User: The target is a C6 domain-containing protein from an unclassified Panagrolaimus.

Target sequence: MYIFLIGVILLEVFQISNGCTCLCATCKDLPMTDPPYSPGTAKSPGRVTESIDSNGCKTYTVTCDAMGTNYVMIGANQKFIPLSQYGAGTKTARLFCEDDETIEGVDWSGNSVNVTSVYCSYAVPSGK

Starting 64-residue minibinder: PPPPPRPAGQYGEPEAARRMIQGVREVLSQGPLSEHQRSPLRLIVKGMALSEENKEAGLDAIDA

What is the site like?

Expert: Its strands and loops present aromatic and nonpolar residues, including Tyr71, Met73, Phe80, Pro82, Tyr86 and Trp108, alongside polar Gln85, Ser109 and Asn111. The binder meets them with two helices and its loops. All structures and outcomes here are computed predictions, so experiments might show something different. Each variant is built on and compared with the reference, the best design so far.

User: Is the P4K+G23K variant a stronger binder?

Expert: Yes, it is predicted to be far stronger, and it becomes the reference. In helix 1, Gly23 only grazes target Trp108, whereas Lys23 rests against it, plausibly through its long hydrocarbon stem. Loop residue 4 leaves target Arg94, while binder Tyr11 gains a backbone hydrogen bond to target Asn111. Neither substitution can be credited alone.

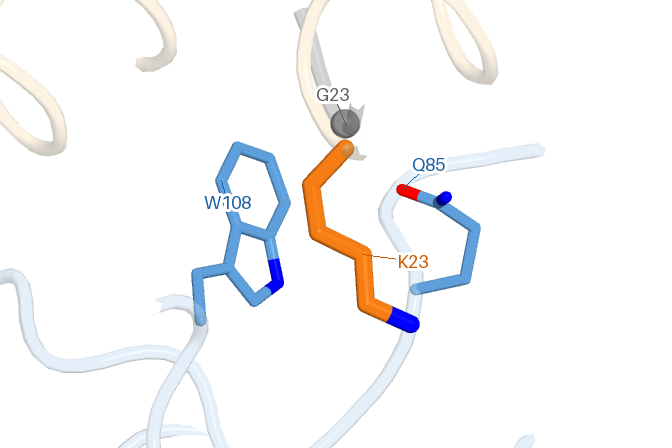
G23K near target Gln85 and Trp108, with the old side chain gray, the new one orange and target residues blue. Only one of the repeated predictions is pictured each time, with dashes for its possible hydrogen bonds; the description keeps to bonds found in a majority of the models.

User: What happens to binding with K23L+P40L?

Expert: Predicted binding decreases sharply. Leu23 still meets target Trp108, but residue 40 in helix 2 trades target Thr41 for Phe80 and Tyr86. The binder shifts, losing contacts with target Asn111, Ser109 and Tyr71, which may outweigh the new packing.

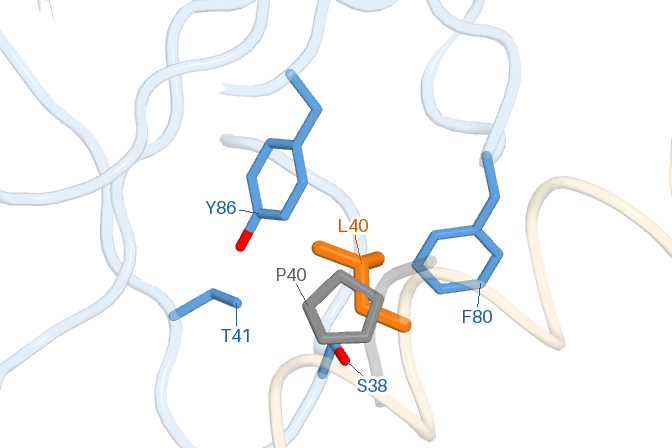
P40L with target Ser38, Thr41, Phe80 and Tyr86.

User: Rate K4R+K23W as positive, negative or null for affinity.

Expert: Null, the predictions suggest, so the reference stays. Arg4 finds no lasting partner. Trp23 spreads over target Pro82, Gln85, Tyr86 and Trp108 and hydrogen-bonds to Gln85. However, binder Val27, Leu41 and Ile44 lose Trp108, so gains and losses may cancel.

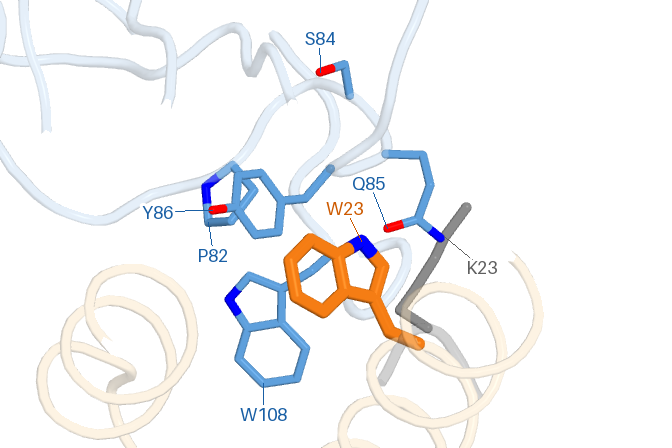
K23W with target Pro82, Ser84, Gln85, Tyr86 and Trp108.

User: Does G9D+K23V bind more strongly?

Expert: No, it is modelled as much weaker. In the loop, Asp9 loses glycine's light touch around target Asn111. Val23 keeps target Trp108, but binder Val27 loses that ring, and binder Glu26 loses its hydrogen bond to target Gln85. Helix 1 seems less well seated.

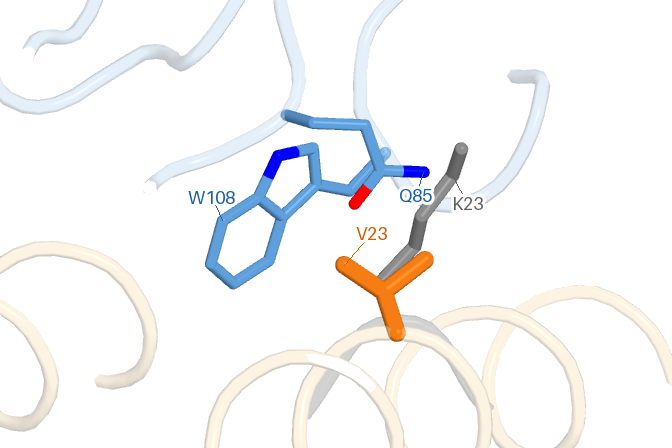
K23V with target Gln85 and Trp108.

User: How does binding respond to Y11E+E26Y?

Expert: It is expected to fall steeply, with no reliable placement of the binder. In the reference, Tyr11 lies against target Gly110 and Asn111, and Glu26 hydrogen-bonds to target Gln85. Removing either the ring or the carboxylate could be responsible.

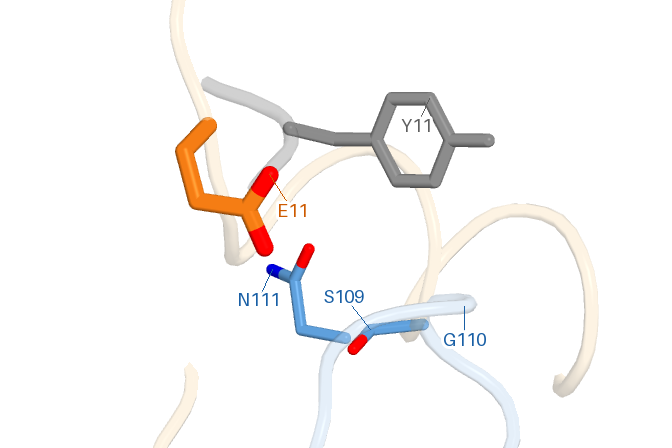
Y11E overlaid on the reference pose, with target Ser109, Gly110 and Asn111.

User: Is A16P positive, negative or null for affinity?

Expert: Strongly negative, by prediction. Ala16 only brushes target Ser109 and Asn111, yet proline leaves the binding arrangement uncertain. Lacking a backbone amide hydrogen, it may distort helix 1.

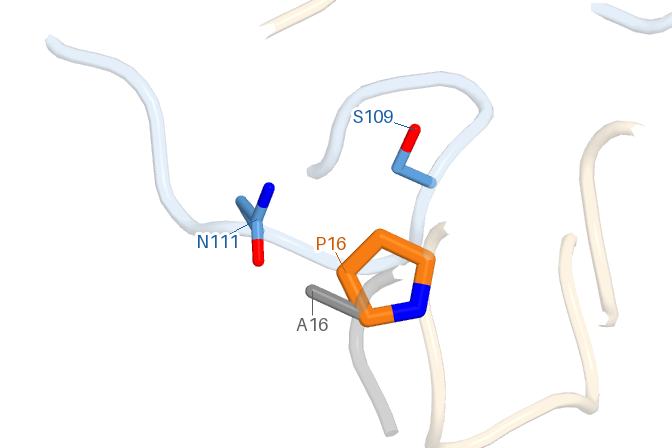
A16P with target Ser109 and Asn111.

User: Is H36F+Q37F a stronger binder?

Expert: No, it is computed to be far weaker, without a dependable pose. In helix 2, His36 lies along target Ala123 to Ser126 and hydrogen-bonds to the Val124 backbone, while Gln37 meets target Tyr71. Phenylalanine's side chain cannot make that bond, which may contribute.

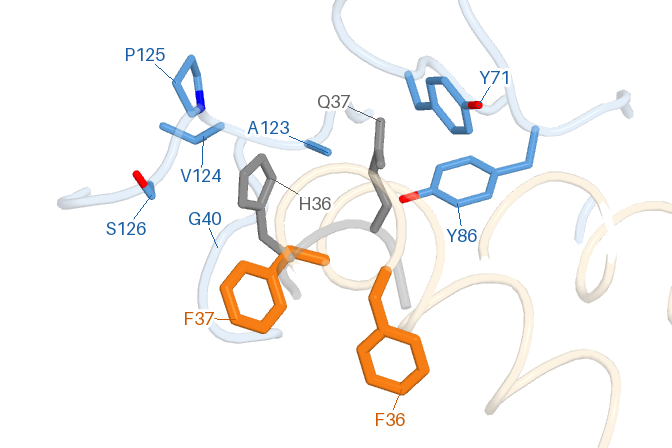
H36F+Q37F overlaid on the reference pose, with target Gly40, Tyr71, Tyr86 and Ala123 through Ser126.

User: What does L41I do to binding?

Expert: Predicted binding drops greatly. Leu41 in helix 2 sits against target Trp108, while the isoleucine variant has no convincing fit. The two are similarly hydrophobic, so branching nearer the backbone probably gives the wrong shape.

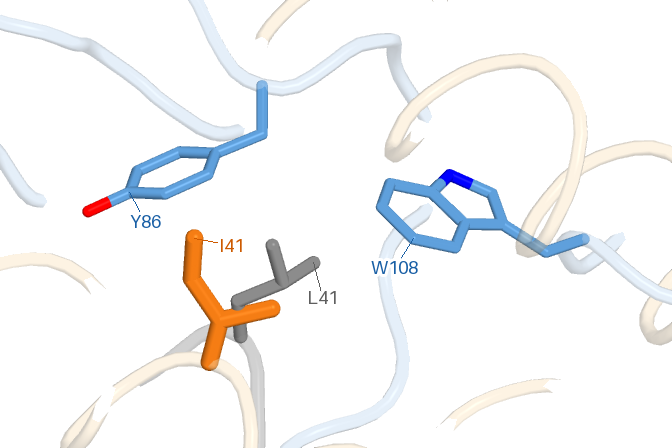
L41I overlaid on the reference pose, with target Tyr86 and Trp108.

User: How would you rate Y11H+G31Y for affinity?

Expert: Strongly negative in the predictions, with the pose unresolved. Histidine offers a smaller ring where Tyr11 covers target Gly110 and Asn111. Tyrosine adds bulk where flexible loop residue Gly31 skims target Tyr71. Either could disturb the fit.

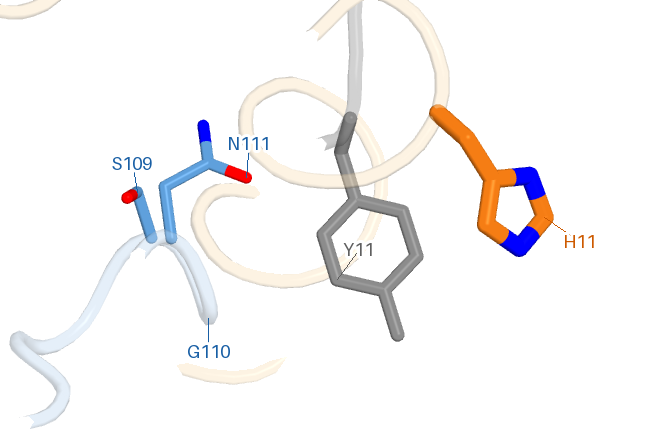
Y11H overlaid on the reference pose, with target Ser109, Gly110 and Asn111.

User: Does A16V strengthen binding?

Expert: No, predicted binding is weaker. Val16 touches target Ser109 and Asn111 as lightly as alanine does, while binder Val27 loses target Trp108 and binder Met48 loses Ser109. Valine suits helices less well and may disturb packing farther away.

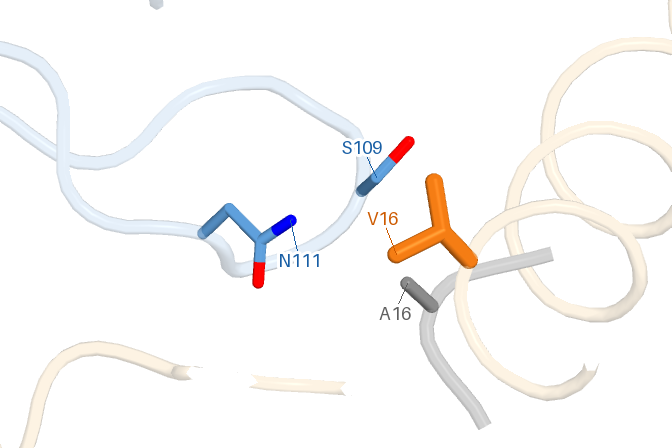
A16V with target Ser109 and Asn111.

User: What happens if I44R is introduced?

Expert: Modelled binding decreases sharply, and no trustworthy pose emerges. Ile44 in helix 2 nestles among target Met73, Pro82 and Trp108, a nonpolar patch that probably accommodates a charge poorly.

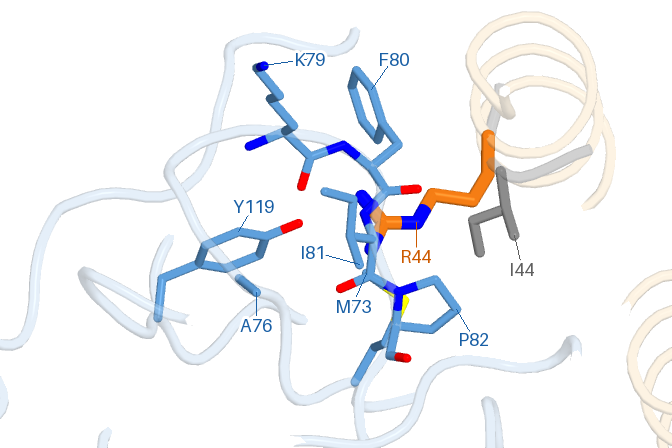
I44R overlaid on the reference pose, with target residues including Met73, Phe80 and Pro82.

User: Rate V24A for affinity.

Expert: The prediction is strongly negative, with the binder's placement uncertain. Val24 makes only glancing contact with target Trp108, so contacts alone don't explain this. Its extra carbons might help support helix 1.

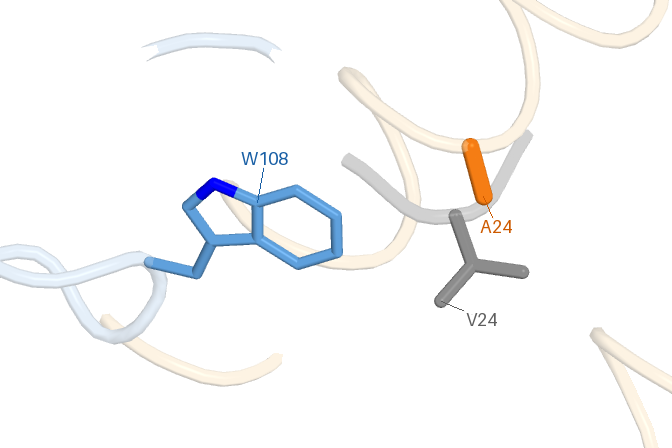
V24A overlaid on the reference pose, with target Trp108.

User: Is R19Q+I44L a stronger binder?

Expert: No, it is predicted to be much weaker and lacks a reliable pose. Glutamine shortens and neutralizes helix 1's Arg19, which lies against target Ser109. Leucine keeps position 44 nonpolar but moves its branch point beside target Met73, Pro82 and Trp108. Their effects cannot be separated.

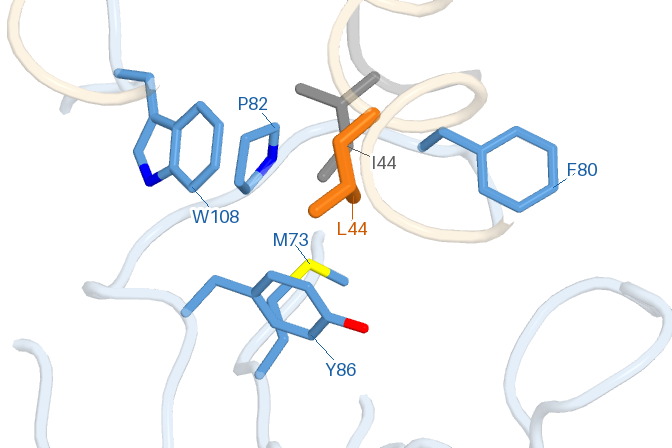
I44L with target Met73, Phe80, Pro82, Tyr86 and Trp108.

User: What happens to binding with I44M?

Expert: Predicted binding increases, making this the new reference. Met44 keeps isoleucine's contacts with target Met73, Pro82 and Trp108 and adds Phe80 and Tyr86. Its flexible, unbranched chain and polarizable sulfur probably fit these aromatic surroundings more fully, without introducing charge.

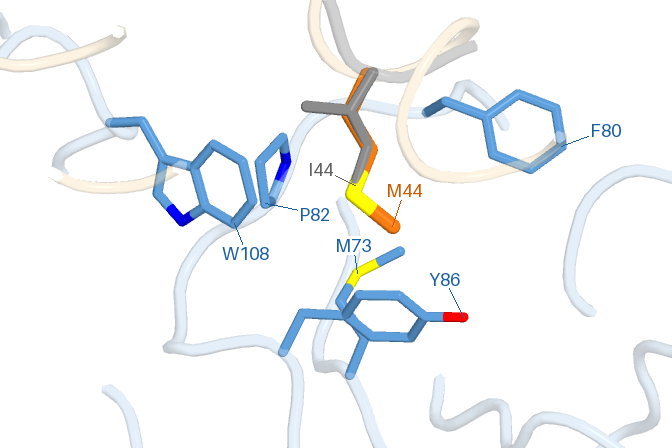
I44M with target Met73, Phe80, Pro82, Tyr86 and Trp108.

User: Is A16R positive, negative or null?

Expert: Negative for predicted affinity. Arg16 engages target Ser109 more than alanine does, but binder Met48 loses Ser109, and binder Tyr11 loses its packing and backbone hydrogen bond with target Asn111. A long side chain here seems to displace useful contacts.

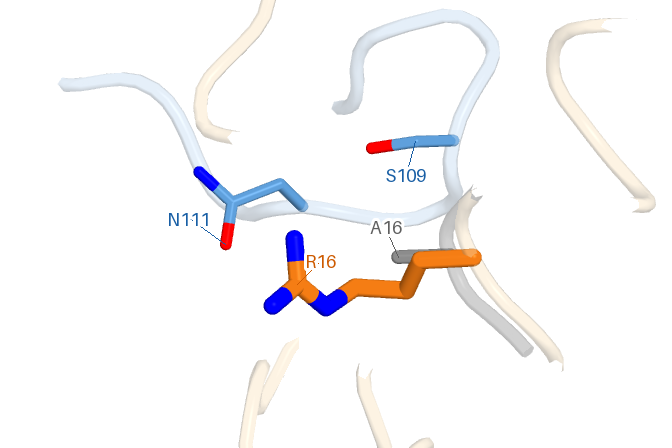
A16R with target Ser109 and Asn111.

User: Does Q10R+E26R bind more strongly?

Expert: No, computed binding is far weaker, with no clear placement. In this reference, binder Gln10 just brushes target Asn111 and Ser112, as binder Glu26 does target Gln85. Such faint contacts explain little, though added bulk or positive charge might matter.

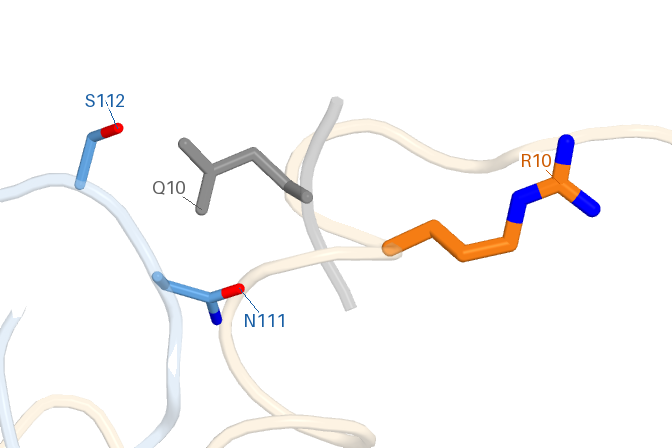
Q10R overlaid on the reference pose, with target Asn111 and Ser112.

User: What does Q37E+G47A do to binding?

Expert: Binding is predicted to increase, and both helix 2 substitutions are kept. Glu37 rests against target Tyr71, as glutamine does. Gly47 has no steady partner, whereas Ala47 reaches target Phe80 and Ile81, and binder Met48 trades target Ser109 for Pro82. The added methyl may improve packing and steady the helix, but neither substitution is tested alone.

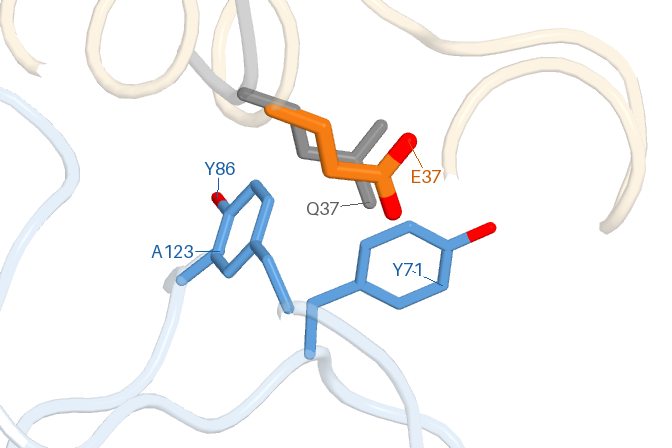
Q37E with target Tyr71, Tyr86 and Ala123.

User: Which design is best overall?

Expert: The one carrying P4K+G23K+Q37E+I44M+G47A. It is predicted to bind far better than the start, with a confidently modelled interface.

Its sequence: PPPKPRPAGQYGEPEAARRMIQKVREVLSQGPLSEHERSPLRLMVKAMALSEENKEAGLDAIDA

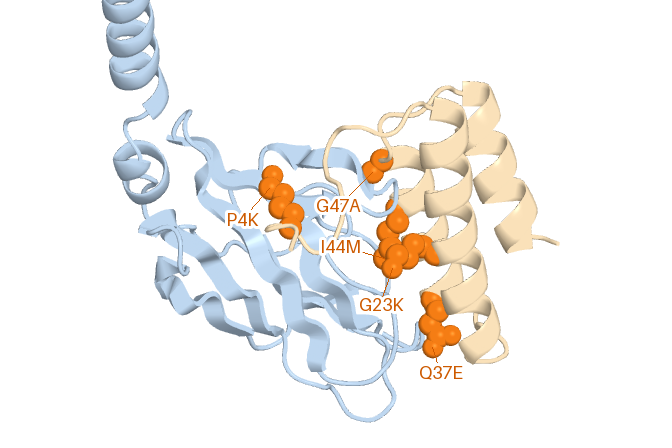
The whole final complex, with the target pale blue, the binder pale orange and side chains that differ from the start as orange spheres.

User: What does this target want from a binder?

Expert: The predictions favor close nonpolar packing around target Trp108, supplied by binder Met20, the stem of Lys23, Val24, Val27, Leu41, Met44 and Met48. Single substitutions give the clearest preferences: flexible, uncharged methionine at 44, leucine over isoleucine at 41, valine over alanine at 24, and small, helix-friendly alanine at 16.

Paired substitutions more tentatively support binder Lys23, with tryptophan apparently tolerated, and Ala47 against target Phe80 and Ile81. Around the edges, the favored design keeps binder Tyr11 on target Asn111, Glu26 on target Gln85, His36 along target Ala123 to Pro125, and Glu37 on target Tyr71.

The predictions argue against arginine at binder position 44, against proline, valine or arginine at 16, and against adding bulk that wins one contact at the expense of several existing ones.